# Tuning a minibinder against thymidylate kinase

The target was thymidylate kinase from the Terrabacteria group.

Target sequence: MTVLITFEGAEGSGKSTQVALLSAWLTRQCIAHVVTREPGGTPLGEQLRTLLLDSHVSVTATAEAYLMTGARAQHVADVIQPALKRGDIVVSDRYVDSTLAYQGAGRGLDVDALRALQQLAVQGIWPDLTILLDVPAAIGLQRRGRNGGVNRIDREVAQFHERVAAWFRAAASDDPVRWRIIEATQPIDVVHTLVVEYVHEALAVSSESSFERFAR

Starting minibinder sequence: MSKKEQRKYLKEILLDLFDAFQNSNIFSPSQKKKIKKAQDVVEENADDSSEPEDFIKELKKFIEKEFEDEDDYELFALILDYAAEEIDRF

Computed backbone of the complex, before any changes:
């Protein structure tokens, strides 16, 4: 199996842009890969995405966590695991850490319990590299919003996004082997250059591990 | 590589990338519609005898006009630059 690369960060941090630029770079390098996102990537996941992100249905934090995790379990079974097994690199816009950040730190669920739930759902398929695109929440909302309304954001929404950002930063600091933090307020091409550097390093480590198995 | 061969190769690179983007789920339906329009422009101009650099410039003008989101424009402009750099390797 090859490398699973995940992108994490607030809305408006530029994840999809950087995933697309990374895909273009991998294509230039003639490296087989799959790009995908969560929730999504399967017919079930796309319907759950619509329900969770585009509807006005009230959802408890616990229900939200189960629905996100269910979408992820299907995505792993149908898309991620098969791609990794055939030798493709997988690049996912969000993965397990989004649930820990948003439903855990953000919505107040027990992060350790959520992590155990993710371990079951993904059947041991963890990211080899996680890139955190770090931006202040206000900047992320501005890049995503049609109009400013920034002065209308209540304190609870702001505090939620601060808890999420803090969780991502702490997770990245606690495991710098897997995580890389990029300040995503930099120009898009500067951020992309750093992404490529980190991905290139991760691919080199994967090649060395395969070679070492044969070198005995 | 001749300029005619470079422009043909540029078309192949761009069509492969846009096809991959259409088959991914990282873009919204609205974004995929814009990608499809860019794809059509690349296909329709395949027989143009213009230089590769001029073709890139024409594509940039098209995406500047069609892409309302500055981030979408910047993304596609960078993709066009990548394709142009790949041609310079040959």
């Amino acid at each position: 199996m090859t490398v699973l690369i995940t992108f994490e960060g607030a809305e408006g941090s530029g994840k999809s842009t950087q995933v697309a630029l990374l895909s273009a770079w991998l294509t230039r390098q003639c490296i087989a890969h799959v790009v995908t996102r969560e929730p999504g990537g399967t017919p079930l996941g796309e319907q759950l995405r619509t329900l969770l992100l585009d509807s006005h249905v009230s959802v408890t934090a616990t229900a939200e966590a189960y629905l996100m995790t269910g979408a992820r379990a299907q995505h792993v079974a149908d898309v991620i695991q098969p791609a990794l097994k055939r030798g493709d690199i997988v690049v996912s816009d969000r993965y397990v850490d989004s649930t820990l950040a948003y439903q855990g730190a953000g919505r107040g669920l027990d992060v350790d319990a959520l992590r155990a739930l993710q371990q079951l759902a993904v059947q041991g398929i963890w990211p080899d590299l996680t890139i955190l695109l770090d931006v202040p929440a206000a900047i992320g909302l501005q890049r995503r919003g049609r109009n400013g309304g920034v002065n209308r954001i209540d304190r609870e929404v702001a505090q939620f996004h601060e808890r999420v950002a803090a969780w991502f930063r702490a997770a990245a600091s606690d495991d710098p082997v897997r995580w890389r933090i990029i300040e995503a307020t930099q120009p898009i091409d500067v951020v992309h250059t750093l992404v490529v550097e980190y991905v290139h390093e991760a691919l080199a480590v994967s090649s060395e591990s395969s070679f070492e198995r044969f070198a005995r | 590589m001749s300029k005619k061969e470079q422009r043909k190769y540029l078309k192949e690179i761009l069509l492969d990338l846009f096809d991959a983007f259409q088959n991914s789920n990282i873009f919204s339906p609205s974004q995929k519609k814009k990608i499809k329009k860019a794809q059509d422009v690349v296909e329709e101009n395949a027989d143009d005898s213009s230089e590769p650099e001029d073709f890139i410039k024409e594509l940039k003008k098209f995406i500047e006009k069609e892409f309302e989101d500055e981030d979408d424009y910047e993304l596609f402009a960078l993709i066009l630059d990548y394709a142009a750099e790949e041609i310079d390797r040959f």

All structures and changes in binding described here were predicted by computation, and none was measured.

## Helix 1, its adjoining loop and helix 4

The first variant, A20N+I26F+L80V, changed the binder's helix 1, the loop after it and helix 4. The starting design could not be placed reliably on the target, so the old residues had no contacts to assign. Predicted affinity was far higher, and this variant became the baseline, the design on which subsequent substitutions were made.

Asn20 hydrogen-bonded to target Ser23, Thr27 and His33, while Phe26 nestled among target Ser16, Val19, Val35, Thr36 and Asp93. Val80 made no lasting contact. An amide that pairs with polar groups and a ring that covers more surface probably anchored the binder, though their contributions were not separated.

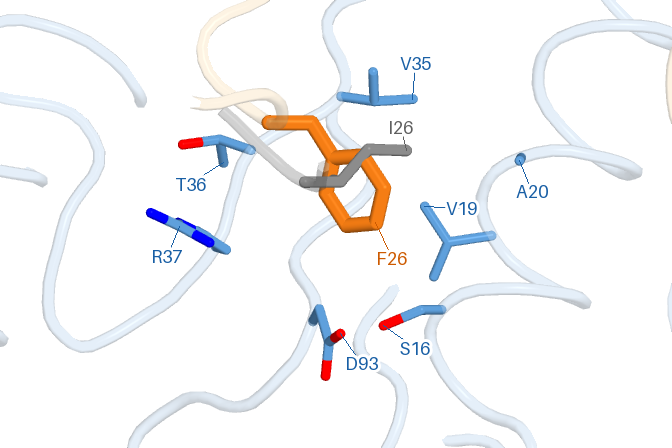
I26F among target Ser16, Val19, Val35, Thr36 and Asp93, with the old side chain gray, the new one orange and target residues blue. Here and below, any dashes link polar atoms that lie close in one sampled model; some don't hold up in repeat predictions, and the text doesn't count them.

Y82W+E86R+F90L altered the binder's C-terminal end. Tyr82 had rested against target Ala24 and His192, Glu86 had formed a salt bridge with target Arg28, and Phe90 had no regular partner. The variant ranked far lower and lacked a reliable binding mode. Reversing the charge beside the target's arginine may have turned attraction into repulsion, and tryptophan may have been too bulky.

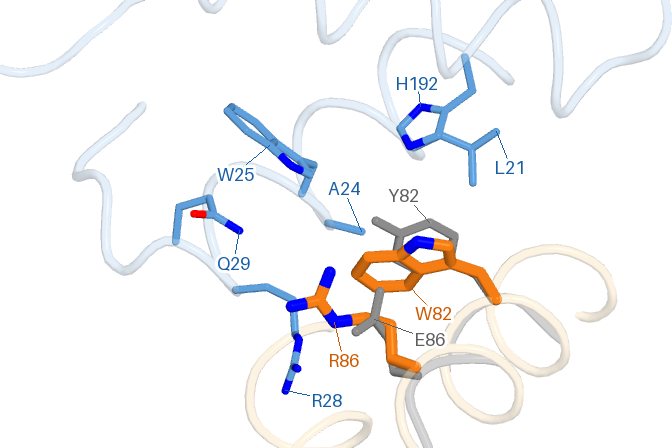
Y82W+E86R laid onto the earlier pose, near target Ala24, Trp25, Arg28 and His192.

In helix 1, I13L+D16S replaced an isoleucine lying against target Arg28 and an aspartate grazing target Thr27. The pair was predicted to be beneficial and joined the baseline. Leu13 and Ser16 of the binder kept the same partners as their predecessors, so the contacts did not explain the gain.

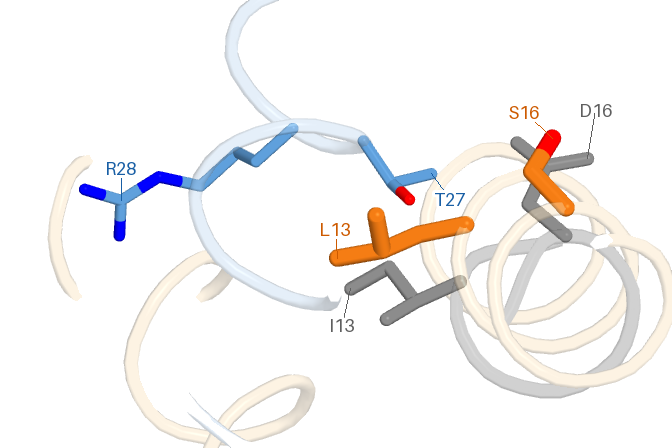
I13L+D16S beside target Thr27 and Arg28.

S24Y+N25T changed the loop. Ser24 had touched target Val35, while Asn25 had paired backbones with that valine, contacted target Thr36 and hydrogen-bonded to the backbone of target Gly41. This variant ranked lower than the baseline.

Both new residues still engaged target Val35, and Thr25 bonded to target Thr36, but the Gly41 bond was gone. The binder also shifted, gaining contacts through Asn20 and Asn23 while losing some through Leu13, Leu17 and Phe26. The new loop arrangement may have come at the expense of the wider fit.

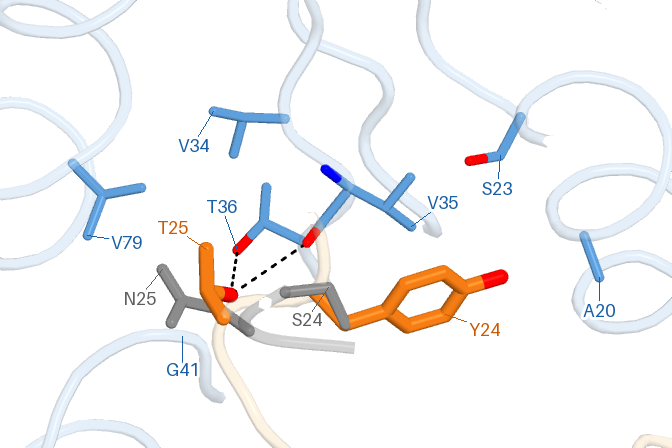
S24Y+N25T near target Val35, Thr36 and Gly41.

Next came Y9M+L17R+Y82S. Tyr9 had only brushed target Arg28, and Leu17 had sat against target Ala24 and Thr27. Tyr82 had contacted target Ala24, Trp25, Arg28 and His192, hydrogen-bonding to the histidine. Predicted affinity was much lower, and no dependable pose emerged. Serine was probably too short to replace the ring or reach with its hydroxyl, and Arg17 may have added repulsion near target Arg28.

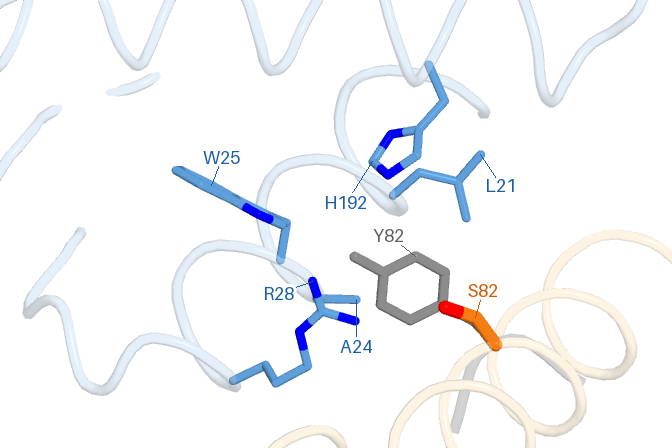
Y82S overlaid on the earlier pose, with target Leu21, Ala24, Trp25, Arg28 and His192.

S16L+F26V exchanged the binder's Ser16, in slight contact with target Thr27, and Phe26, seated by target Val19, Val35 and their neighbors. The combination was predicted to be strongly deleterious, leaving the binder's placement uncertain. Shrinking the ring to a short, branched side chain seemed the likelier cause, because position 16 lay at the margin of the interface.

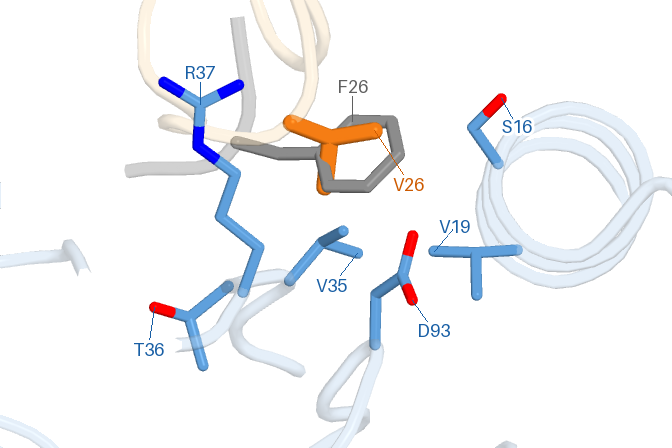
F26V among target Ser16, Val19, Val35, Thr36 and Asp93.

L13K+N25T+F26W+E86R involved two regions. Leu13 and Glu86 had both engaged target Arg28, while Asn25 and Phe26 had lain along the target strand bearing Val35 and Thr36. The variant ranked far lower, with no trustworthy complex to inspect. Two new positive charges near an arginine were a plausible cause, as was an oversized ring at position 26. N25T and E86R had each appeared in a lower-ranking variant before, but neither had been tested alone.

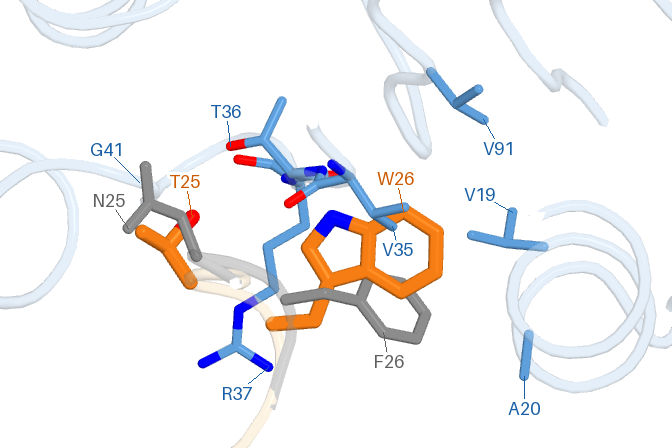
N25T+F26W placed on the earlier pose, near target Val19, Val35, Thr36 and Gly41.

## Along the target helix from Ala20 to Arg28

In Q6K+R7A+E64K+I79L, only Ile79 among the old residues had consistently met the target, at Ala20 and Leu21. Predicted affinity was higher, and all four substitutions were carried forward.

Leu79 kept the same partners, and the other three stayed out of contact. Asn25 actually lost its backbone pairing with target Val35 and its contact with Thr36, and Leu78 parted from target Ile188. The contacts therefore offered no clear explanation, although leucine's greater preference for helices over isoleucine could have helped.

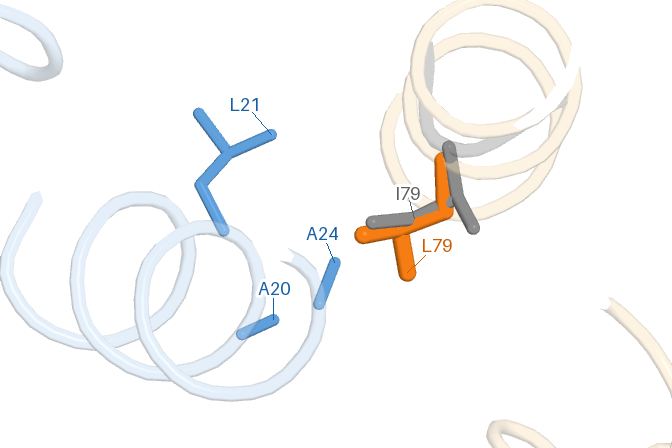
I79L beside target Ala20, Leu21 and Ala24.

Before L17D+F21H+F26Y, Leu17 had leaned on target Ala24, Phe21 had skimmed target Ala20 and Ser23, and Phe26 had occupied its usual site. The set was predicted to be deleterious.

Asp17 nevertheless formed a salt bridge with target Arg28. Tyr26 kept the ring's contacts and added hydrogen bonds to target Asp93 and, through its backbone, to Val35 and Arg37. His21 only grazed target Ser23, and Ser24, Leu75 and Tyr82 each lost a contact. Polar groups must shed water to enter an interface, and the new bonds may not have repaid that cost and the lost packing.

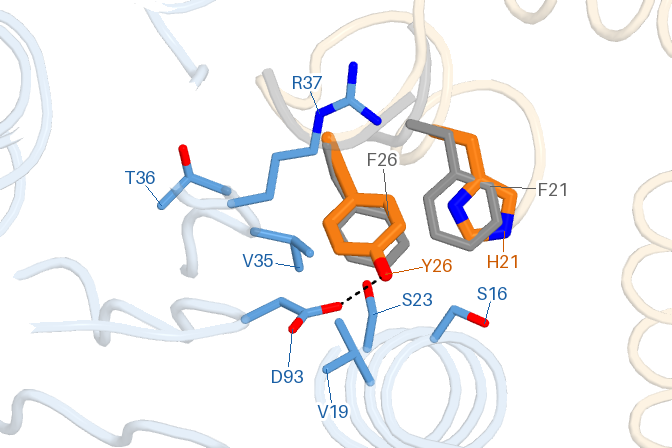
F21H+F26Y with target Val19, Ser23, Val35, Arg37 and Asp93.

L13P+R89E changed two neighbors of target Arg28: Leu13, which had rested against it, and Arg89, which had held a like charge nearby. The variant ranked lower. Neither new residue kept a stable contact, and the loop traded its bond to target Gly41 for bonds to Val35 and Arg37. Proline lacks the backbone hydrogen that a helix relies on, so it may have distorted helix 1 enough to outweigh any relief of repulsion.

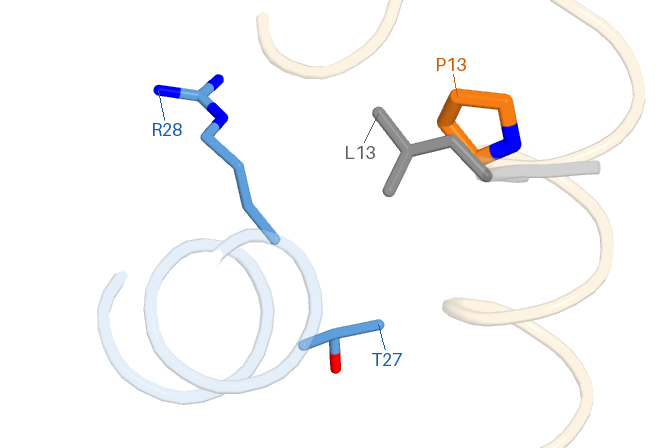
L13P next to target Thr27 and Arg28.

With N20A+F21D+L79D, the residues replaced were Asn20, hydrogen-bonded to target Ser23 and His33; Phe21, lightly touching target Ala20 and Ser23; and Leu79, set against target Ala20 and Leu21. Predicted affinity was far lower, and the binder had no well-defined position. Alanine could not make the amide's bonds, and two carboxylates probably suited this largely nonpolar stretch of the target poorly.

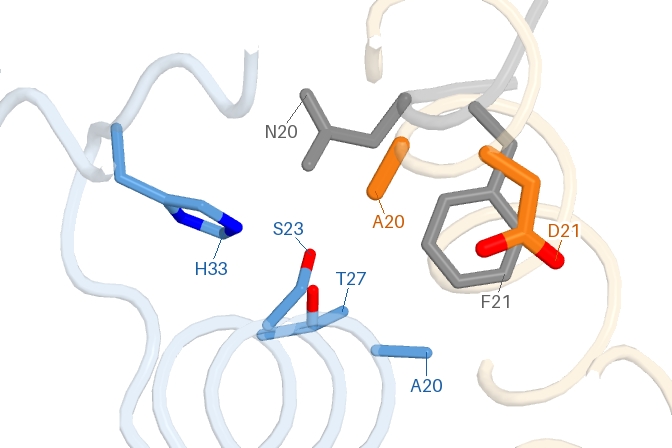
N20A+F21D superimposed on the earlier pose, near target Ala20, Ser23, Thr27 and His33.

L17F+F21K+Y82I+R89K followed. Tyr82 had spanned target Leu21, Ala24, Trp25, Arg28 and His192, hydrogen-bonding to the last two. Leu17 had touched target Ala24, Phe21 had brushed target Ala20 and Ser23, and Arg89 had sat near target Arg28. This variant ranked far lower than the baseline.

Ile82 made only glancing contact with target Leu21 and Arg28, and Lys21 had no consistent partner. Phe17 reached target Ala24 and Thr27, Lys89 preserved the like charge, and contacts around the loop rearranged. As with serine, losing the tyrosine's ring and hydrogen bonding was a likely contributor.

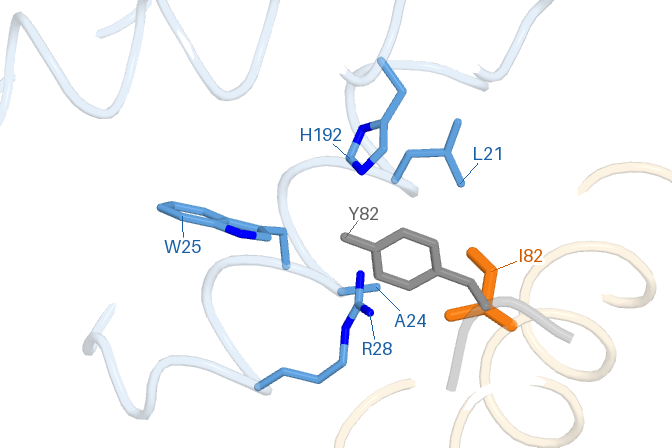
Y82I among target Leu21, Ala24, Trp25, Arg28 and His192.

## The interface rim and the loop

Q39Y+A83L changed residues in helices 2 and 4 that had made no persistent contact with the target. It was predicted to be beneficial and became the new baseline. Leu83 just reached target Ala24, Tyr39 stayed off the interface, and Asn20 now bonded to the backbone of target His33. The larger side chain at position 83 may have extended the nonpolar face, but so light a contact was at most a partial explanation.

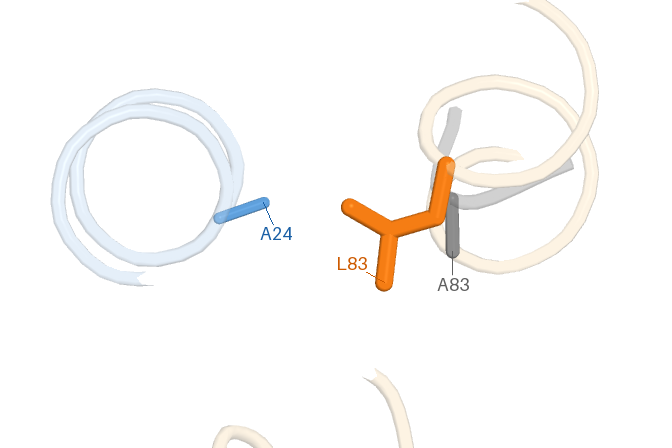
A83L beside target Ala24.

K11R+D54G affected helices 1 and 3, where neither Lys11 nor Asp54 had a regular target partner. Predicted affinity was about the same, and the baseline was kept. The new residues also stayed out of contact, which probably explained the tolerance.

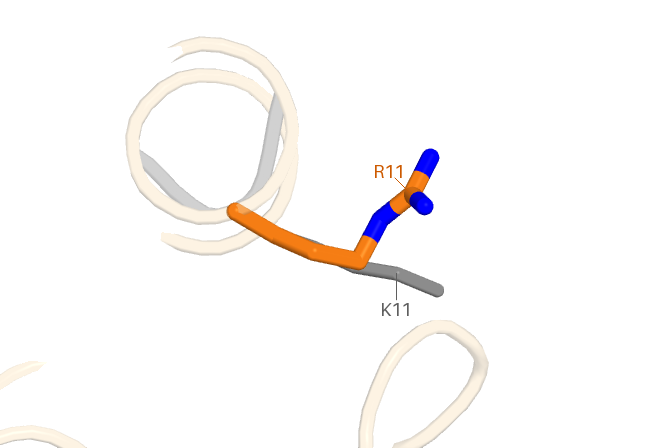
K11R, with no target residue close enough to draw.

In F26I+D71V+L75V+L78M, Phe26 had filled its site by target Val19 and Val35, Leu75 had covered target Thr17 and Ala20, and Leu78 had met target Leu21. Asp71 had no lasting partner. The variant ranked lower.

Ile26 retained target Val35 and Thr36 but no longer reached Ser16, Val19 or Asp93, and Val75 only skimmed target Thr17. Met78 added target Ile188, and Asn20 and Asn25 found new hydrogen bonds, but these apparently did not offset the reduced packing. Like valine earlier, isoleucine seemed too small for position 26.

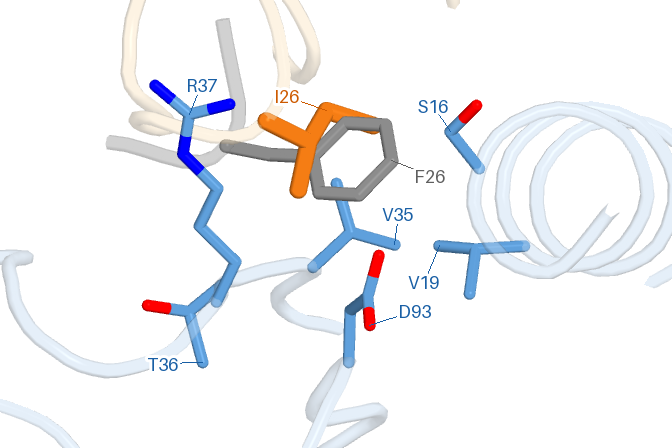
F26I among target Ser16, Val19, Val35, Thr36 and Asp93.

Neither residue replaced in K36Q+A84G, in helices 2 and 4, had steadily engaged the target. The pair was predicted to be neutral and was not adopted. Gln36 and Gly84 likewise found no partners, and any cost of putting glycine in a helix did not show in the ranking.

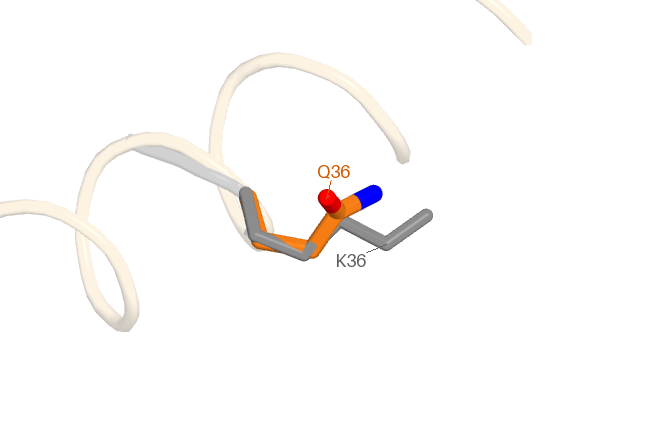
K36Q, with no target residue near enough to be shown.

L13N+D54G replaced Leu13, which had lain against target Thr27 and Arg28, and Asp54, which had been off the interface. The variant ranked about level with the baseline, which stayed unchanged. Asn13 touched the same two residues only faintly, and Gly54 had no stable contact. Since D54G had also appeared in another neutral variant, close packing at position 13 seemed dispensable.

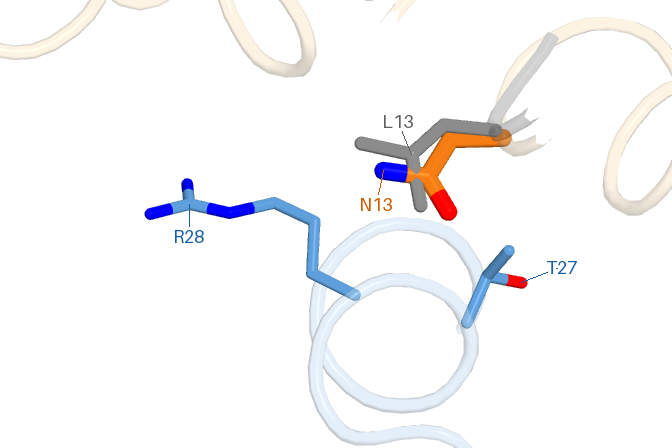
L13N beside target Thr27 and Arg28.

## The interface as a whole

The best design was the baseline established by Q39Y+A83L. It carried Q6K+R7A+I13L+D16S+A20N+I26F+Q39Y+E64K+I79L+L80V+A83L, ranked far higher than the start and had a confidently predicted interface.

Final sequence: MSKKEKAKYLKELLLSLFDNFQNSNFFSPSQKKKIKKAYDVVEENADDSSEPEDFIKELKKFIKKEFEDEDDYELFALLVDYLAEEIDRF

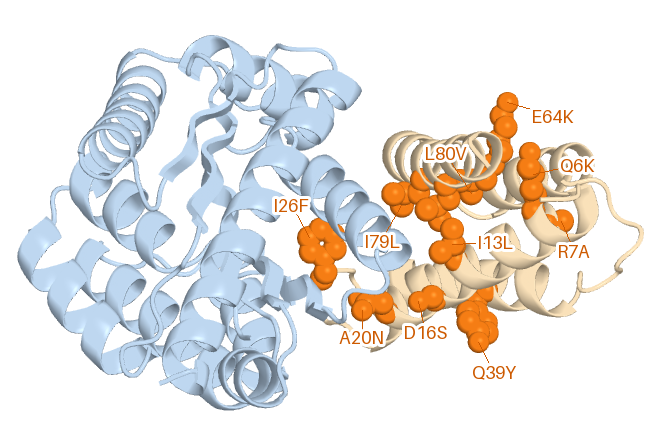
The final complex, with the target pale blue, the binder pale orange and side chains that differ from the start as orange spheres.

Because every variant combined substitutions, the preferences of single positions remain inferences. The predictions favored two aromatic anchors on the binder: phenylalanine at position 26, among target Ser16, Val19, Val35, Thr36 and Asp93, and tyrosine at position 82, lying across target Leu21, Ala24 and Trp25 and hydrogen-bonding to His192.

They also favored a nonpolar face, made of binder Leu17, Phe21, Leu75, Leu78 and Leu79, over the target helix from Thr17 to Ala24. Around it, the preferred polar residues had specific partners: binder Asn20 and Asn25 bonded to the backbones of target His33 and Gly41, and binder Glu86 formed a salt bridge with target Arg28. Binder positions 11, 13, 36, 54 and 84 tolerated some change.

The predictions argued against shrinking either anchor or enlarging it to tryptophan, placing charges on the nonpolar face, adding positive charge near target Arg28, and putting proline in helix 1. Extra hydrogen bonds or salt bridges were not enough when they came at the expense of nonpolar packing.